# Mutating an antibody Fv against a LexA repressor

The target is the putative repressor LexA from Ligilactobacillus equi.

Target sequence: MDYAEHVKSSVAKYLAKHLAESNMTINAMAKDMNAKGYLIRPTTLANYFNGATMVPGSNALMIADYCGTSVDELLGAYVE

Starting VH and VL, each numbered sequentially: VH: QVQLQQPGAELVKPGASVKLSCKASGYILTSRITHWVKQRPGHGLEWIGEINALIGRINYNEKIQKKATLTADKSSSTAFMQLSSLTSEDSAVYYCARNGSNKTMEVWGAGTTVTVSS VL: DILLTQSPAILSVSPGERVSFSCRASQSIGQKLHWYQQRTNGSPRLLIKYANKLESGIPSRFSGSGSGTDFTLSINSVESEDIANYYCQQTGSITFTFGSGTKLEIK

Predicted complex (target, then binder):
Amino acid sequence: MDYAEHVKSSVAKYLAKHLAESNMTINAMAKDMNAKGYLIRPTTLANYFNGATMVPGSNALMIADYCGTSVDELLGAYVE
Amino acid sequence: QVQLQQPGAELVKPGASVKLSCKASGYILTSRITHWVKQRPGHGLEWIGEINALIGRINYNEKIQKKATLTADKSSSTAFMQLSSLTSEDSAVYYCARNGSNKTMEVWGAGTTVTVSS
Amino acid sequence: DILLTQSPAILSVSPGERVSFSCRASQSIGQKLHWYQQRTNGSPRLLIKYANKLESGIPSRFSGSGSGTDFTLSINSVESEDIANYYCQQTGSITFTFGSGTKLEIK
């Protein structure tokens, strides 16, 4: 198991699902997050969406909280 | 089956406090955000606030912040709302709800009818 | 706070008719508007999320549209089980608000 690739892929997949359901682009999501006090740079969030960079634990908690989900679901513990 | 269980009714005296429960079953309480909503007779729905039991984050509707205190007990899978200094304006049905895959309130409890006796 | 204004307060229609519910936001919320049904003595039930996404298990006669400040819920052929109050709700801010509701009556 490549844990790093699994997590990057799972986060990217979760973000894609969230965006499709909420009718947002990744940049619109970053803007909405910042307006609500979930501070994240748009390029950082875009890199997670593209599967390019690993999410640090603090951003995993923040994104899970923003989306209303668990860290387990975000990081791939609930893969279908 | 995902469910939120609430007691049906609470009768309380003016000036008292009441602690309303919302027991989650069929899912892990910390995997979703729990919301509380008030509905007075003849009125619409009013959002009270939300709690993320995983990290302890709580957001209140500012208009009711002094009335309500949200807590959660992970071991009993139960969210709570305490209402203090009750008056007749607090007589209402209080719902708990949880989100689905986003922040919309997808699953609702049956509500607790709170009656503040005059 | 973002104010949601629903109109009219009461809609009265015959079975099989098309009906539309209006919700207007006091500021732009994009598509962060959701619709709920509440039958007499029942809990609210999510119908439409993010303006136009039908919730799983909701009949296809329900649909939603709109963006920005003006939103519409529609039932293309009203059935007797649709007698209820209908509320819009926004997630555009961290403080959620509901509209005042529209009651649907069947003649």

Every structure here is a computed model, and every verdict on binding is a prediction drawn from it rather than a measurement.

## VH L54M

VH Leu54, in CDR-H2, only grazes target Val71. Is methionine here a help, a hindrance, or neither?

A help, by prediction. Met54 settles against target Ser70 and Val71, probably because its longer, flexible side chain reaches a surface that branched leucine cannot. This variant becomes the working design.

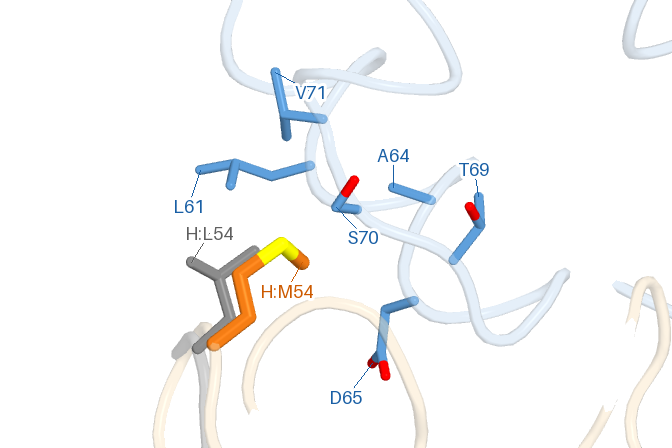
VH L54M near target Ser70 and Val71, with the old side chain gray, the new one orange and target residues blue. Here and below, any dashes link polar atoms that lie close in one sampled model; only those that persist from model to model count as bonds in the text.

## VH R32N + VH N102Q + VL I94K

VH Arg32 in CDR-H1 forms a salt bridge with target Glu73, VH Asn102 in CDR-H3 hydrogen-bonds to target Glu21, and VL Ile94 in CDR-L3 brushes target Lys36. Would these mutations disrupt binding?

Yes, predicted binding falls sharply, and the variant is dropped. Gln102 bonds to target His18 and Glu21, but the Glu73 bridge is gone and VH Met54 slips off target Ser70. Lys94 makes little contact. The lost bridge may contribute, though the mutations cannot be judged separately.

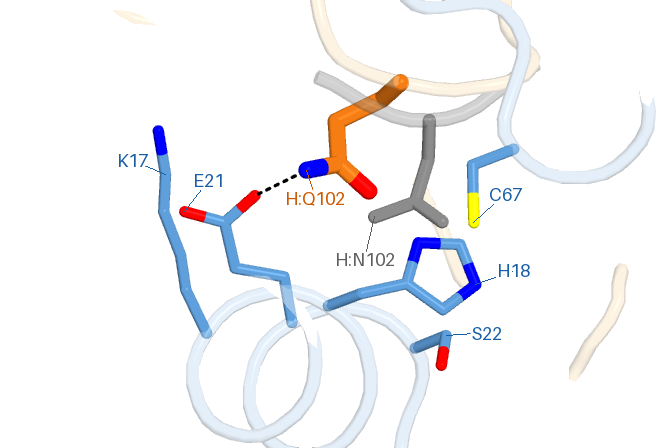
VH N102Q with target His18, Glu21 and Ser22.

## VH R32E

This mutation reverses the charge of the arginine paired with target Glu73. Would the result be a stronger or weaker binder?

Far weaker, the model predicts. No reliable bound arrangement emerges, so there are no new contacts to read. Repulsion between the new glutamate and Glu73 is a reasonable guess. Arg32 stays.

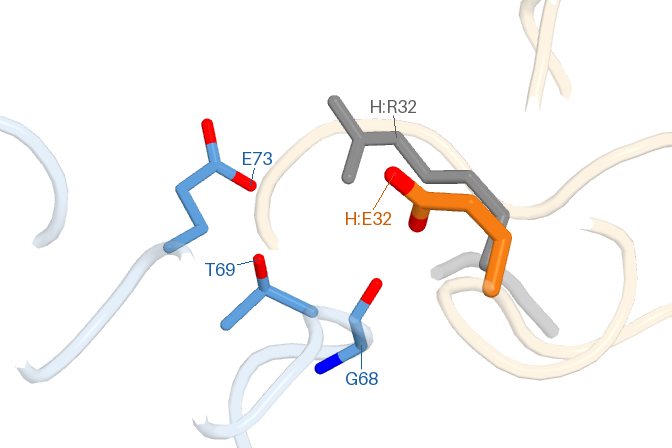
VH R32E overlaid on the working design's pose, beside target Gly68, Thr69 and Glu73.

## VH N102G + VL G92Y

VH Asn102 hydrogen-bonds to target Glu21, while VL Gly92 in CDR-L3 skims target Asp32 and Lys36. Does removing one side chain and adding another help or hinder?

Neither, really: predicted binding is about level. Tyr92 bonds to Lys36 through its backbone, and Gly102 keeps only faint contact. Elsewhere, VH Met54 loses its packing on target Val71, and VL Lys32 ends up near the like-charged Lys36. Gains and losses may cancel, and neither mutation is kept.

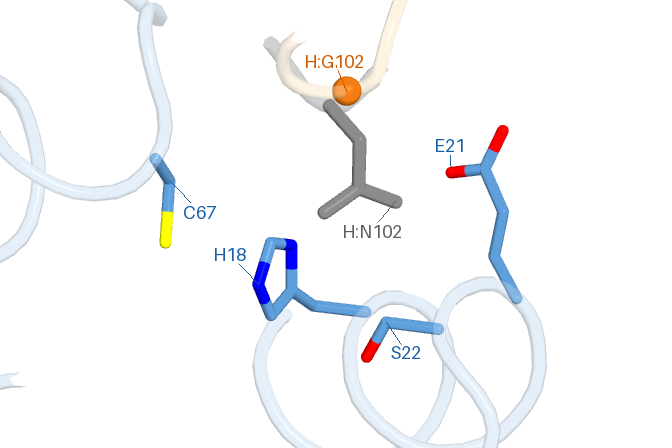
VH N102G with target His18, Glu21, Ser22 and Cys67.

## VL E55V

VL Glu55, in CDR-L2, has no lasting contact with the target. Would valine disrupt binding?

No, modelled binding looks undisturbed. Valine does not engage the target either, which probably explains why losing the charge matters so little. The working design is unchanged.

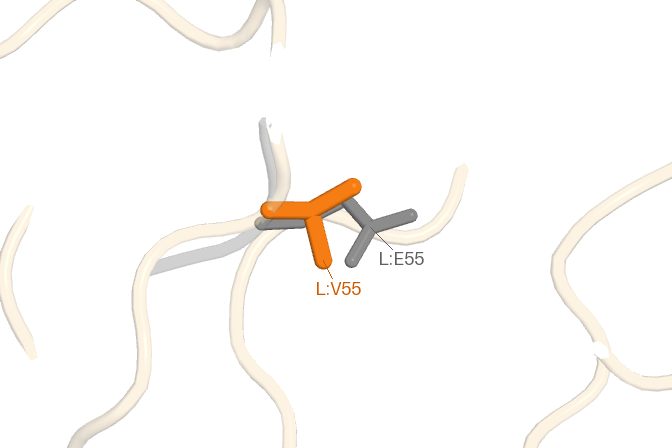
VL E55V, with no target residue close enough to draw.

## VH N102L

Leucine is close in size to VH Asn102, but its side chain cannot hydrogen-bond to target Glu21. Would it make a stronger or weaker binder?

Neither; the prediction is comparable to before. Leu102 rests against target His18, Glu21 and Ser22, while neighbouring VH Ser101 loses a backbone bond to target Tyr14. Packing seems able to stand in for polar contacts here. The mutation is not carried forward.

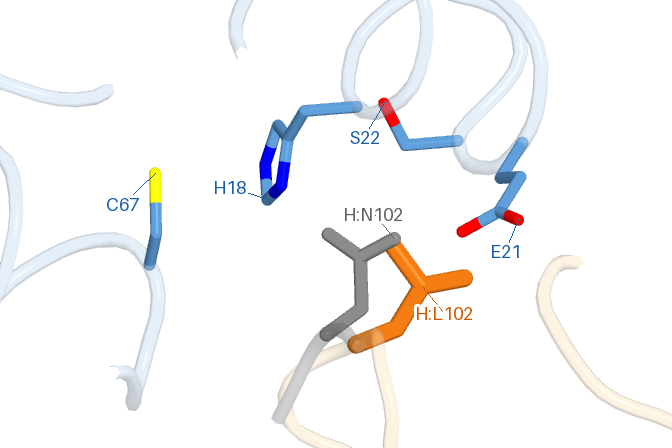
VH N102L with target His18, Glu21, Ser22 and Cys67.

## VH R57F

VH Arg57, in CDR-H2, lies against target Asp65 and forms a salt bridge with it. What is the verdict on phenylalanine: help, hindrance, or neither?

A major hindrance, by prediction, and the model finds no convincing placement for the antibody. An aromatic ring offers bulk but no charge, so it probably leaves this helical aspartate without a suitable partner. The variant is set aside.

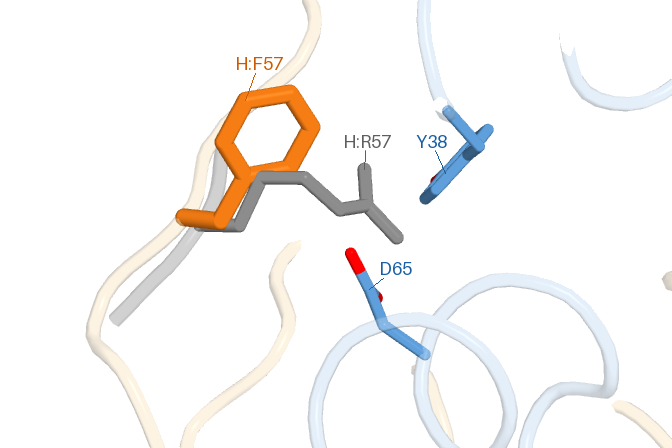
VH R57F overlaid on the working design's pose, beside target Tyr38 and Asp65.

## VH R57E

Glutamate keeps VH position 57 polar but flips the charge facing target Asp65. Would that disrupt binding?

Yes, predicted binding is badly disrupted, again without a trustworthy structure. Like charges may repel, but since neutral phenylalanine also fares poorly, the simplest inference is that arginine's pairing with Asp65 matters in itself. Arg57 remains.

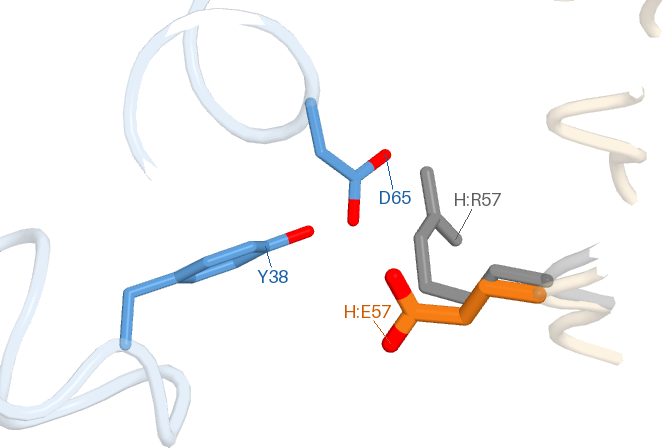
VH R57E overlaid on the working design's pose, beside target Tyr38 and Asp65.

## VH K103Q + VL E55V

VH Lys103, in CDR-H3, leans on target Tyr66, while VL Glu55 has no steady partner on the target. Is the double variant stronger or weaker?

Stronger, in the prediction. Gln103 hydrogen-bonds to the backbone of Tyr66, a job well suited to an amide, and Val55 stays out of contact. Bonds from VH Ser101 to target Tyr14 and from VL Gln31 to target Asn23 are lost.

Because E55V alone changes little, K103Q is the likelier cause, although a joint effect is possible. Both mutations join the working design.

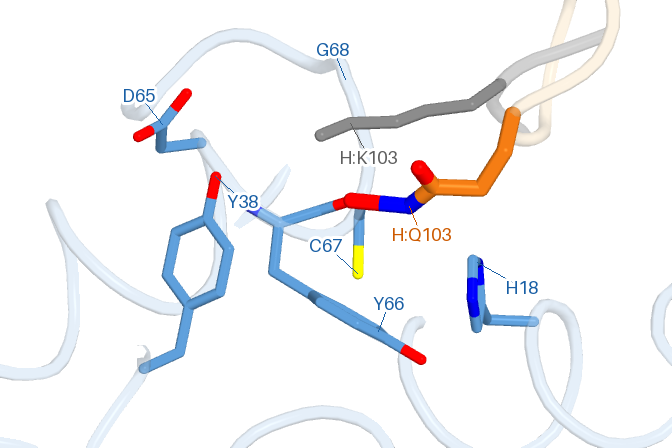
VH K103Q with target Asp65, Tyr66, Cys67 and Gly68.

## VL Y50W

VL Tyr50, in CDR-L2, sits against target Ser22 and bonds to target Asn23 through its own backbone. Does a larger ring help or hinder?

Neither, as modelled. Trp50 covers target Glu21 and Ser22 and keeps the backbone bond. VL Gln31 regains its bond to Asn23, and VL Lys49 forms a salt bridge with Glu21, yet these bring no clear gain. Either ring appears adequate, and tyrosine is retained.

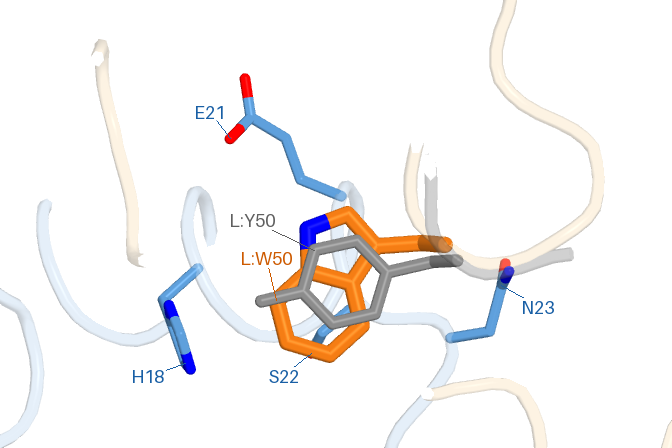
VL Y50W with target Glu21, Ser22 and Asn23.

## VL K32Q

VL Lys32, in CDR-L1, meets target Asp32 with both packing and a salt bridge. Would neutral glutamine disrupt binding?

No, predicted binding holds steady. Gln32 lies against target Met24 and hydrogen-bonds to target Asp32 and Lys36. An amide both donates and accepts hydrogen bonds, so it can serve the acid and the base together, plausibly offsetting the lost bridge. The variant is not adopted.

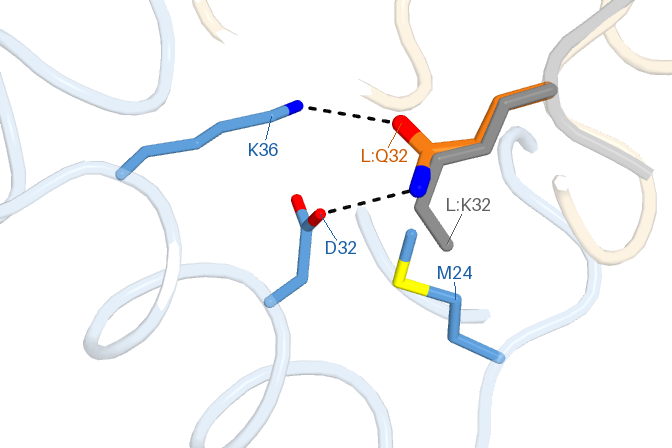
VL K32Q with target Met24, Asp32 and Lys36.

## VH N102G + VH T104G + VL K32Q

In the working design, VH Asn102 now only brushes target His18, Glu21 and Cys67. VH Thr104, also in CDR-H3, has no steady target contact, and VL Lys32 pairs with target Asp32. Would changing all three give a stronger or weaker binder?

Stronger, the model says, and all three are kept. The backbone of Gly102 bonds to Glu21, Gly104 stays out of contact, and Gln32 again engages target Met24, Asp32 and Lys36. VL Lys49, a framework residue, gains packing and a salt bridge with Glu21, and VL Gln31 bonds to target Asn23. In exchange, VH Gln103 loses its bond to target Tyr66, and VH Asn99 its packing on target Gly68.

The glycines may let CDR-H3 settle differently around Glu21. However, K32Q is neutral alone, N102G is neutral alongside VL G92Y, and T104G is not isolated, so the credit belongs to the combination.

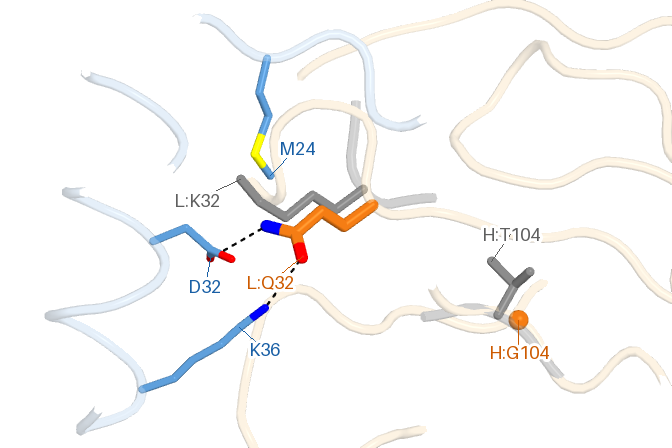
VL K32Q and VH T104G, with target Met24, Asp32 and Lys36.

## VH N99Y

VH Asn99, in CDR-H3, hydrogen-bonds to the backbone of target Gly68. Is tyrosine a help, a hindrance, or neither?

A hindrance to predicted binding. Tyr99 makes only glancing contact with Gly68. VH Ser101 gains a bond to target Tyr14, but both it and VH Gly102 lose theirs to target Glu21. The ring is probably too bulky to take asparagine's place without shifting the loop. Asn99 stays.

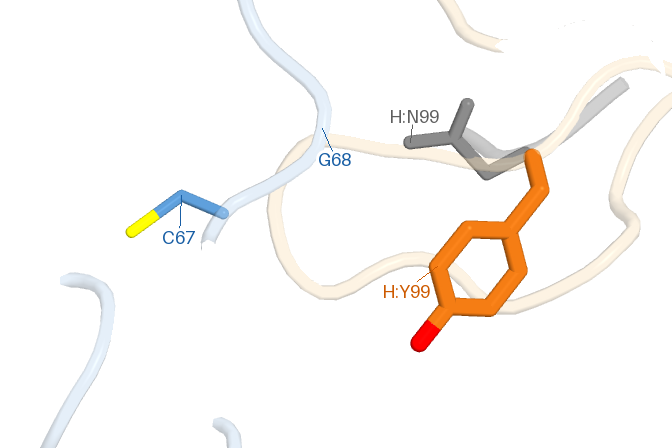
VH N99Y with target Cys67 and Gly68.

## VH G102S + VL Y50R

VH Gly102 bonds to target Glu21 through its backbone. VL Tyr50 covers target Glu21 and Ser22 and makes a backbone bond to target Asn23. Would this pair of mutations disrupt binding?

Yes, and the predicted loss is large. Arg50 lies against Ser22 and bonds to its backbone, but Ser102 has no steady target contact. VL Lys49 also loses its packing on Glu21, and VL Lys53 its bond to Asn23. The network around this helix end seems to loosen, with either mutation or both responsible. Neither is kept.

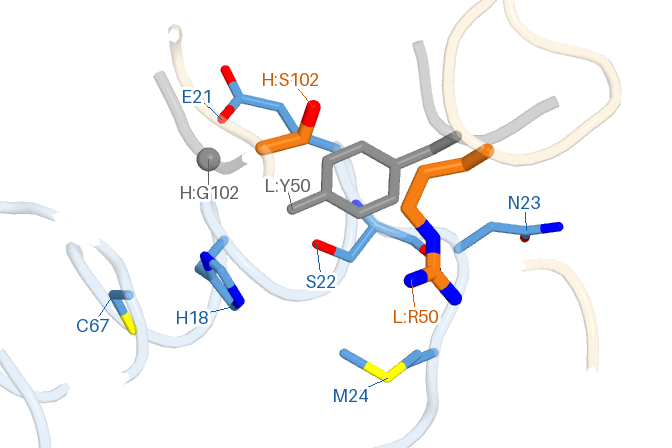
VL Y50R and VH G102S, with target His18, Glu21, Ser22 and Asn23.

## VL S93R

VL Ser93, in CDR-L3, just reaches target Lys36. Would arginine make a stronger or weaker binder?

Neither; computed binding is much as before. Arg93 has the same marginal contact, and its flexible side chain can presumably keep its charge away from the lysine. The working design keeps serine.

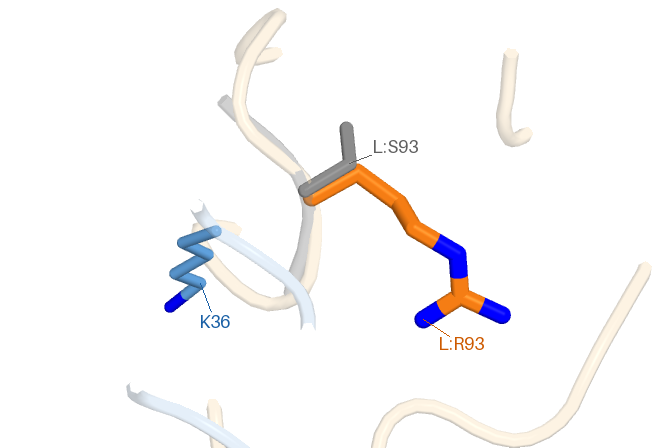
VL S93R with target Lys36.

## VH S31G + VH R32Y + VL T91G

VH Ser31, in CDR-H1, skims the target loop from Gly68 to Ser70, and VH Arg32 pairs with target Glu73. VL Thr91, in CDR-L3, bonds to target Lys36 through its backbone. Do these mutations together help or hinder?

Neither, really, according to the prediction. Gly31 stays in light contact, and Gly91 keeps the backbone bond, which needs no side chain. Tyr32 gives up the salt bridge and merely grazes target Gly68, while VH Gly102 loses its bond to target Glu21.

The contacts do not explain why these losses cost so little, but the Glu73 bridge appears dispensable in this setting. The variant is not carried forward.

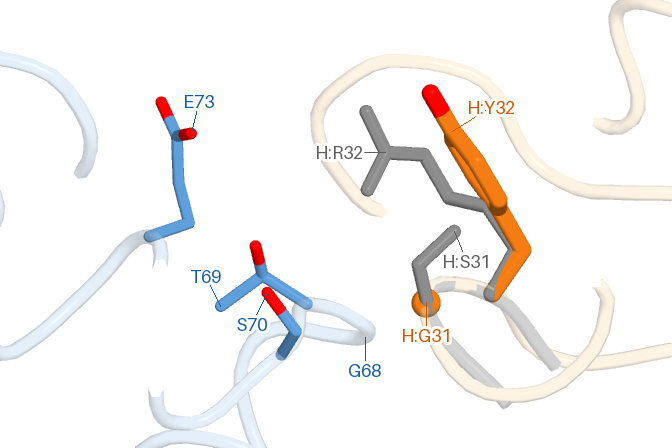
VH S31G and VH R32Y, with target Gly68, Thr69, Ser70 and Glu73.

## The resulting design

The best design overall is VH L54M + VH N102G + VH K103Q + VH T104G + VL K32Q + VL E55V. It is predicted to bind far better than the starting antibody, and its interface is modelled with confidence.

Final sequence: VH: QVQLQQPGAELVKPGASVKLSCKASGYILTSRITHWVKQRPGHGLEWIGEINAMIGRINYNEKIQKKATLTADKSSSTAFMQLSSLTSEDSAVYYCARNGSGQGMEVWGAGTTVTVSS VL: DILLTQSPAILSVSPGERVSFSCRASQSIGQQLHWYQQRTNGSPRLLIKYANKLVSGIPSRFSGSGSGTDFTLSINSVESEDIANYYCQQTGSITFTFGSGTKLEIK

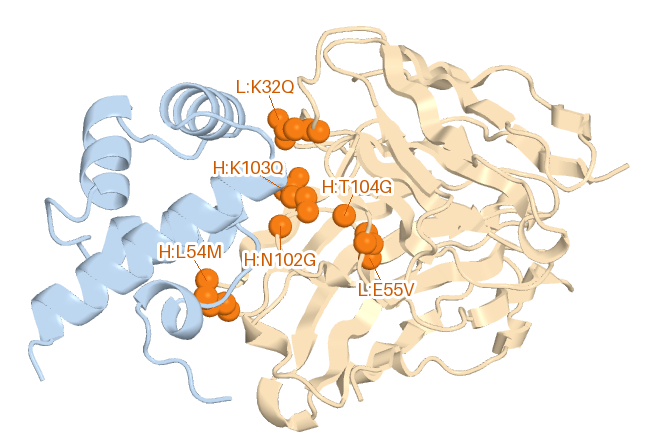
The whole final complex, with the target pale blue, the antibody pale orange and side chains that differ from the start as orange spheres.

## What this target wants from a binder

Along the target stretch from Asp65 to Glu73, the predictions favor arginine at VH 57 to pair with Asp65, a compact asparagine at VH 99 to bond to the Gly68 backbone, and a flexible, hydrophobic methionine at VH 54 against Ser70 and Val71. Arginine at VH 32 suits Glu73, although tyrosine is tolerated in one combination.

Around target Glu21, Ser22 and Asn23, they favor an aromatic ring at VL 50, with polar support from VL Gln31, Lys49 and Lys53 and from VH Ser101. VH 102 accepts several residues, but the best CDR-H3 has glycines at 102 and 104 flanking glutamine. In that design, glutamine at VL 32 spans target Asp32 and Lys36, while the backbone of VL 91 also holds Lys36.

The predictions argue against acidic residues at VH 32 or 57, aromatic replacements at VH 57 or 99, and the combinations VH G102S + VL Y50R and VH R32N + VH N102Q + VL I94K. Lone mutations at the fringe, such as those at VL 55 and 93, are expected to change little.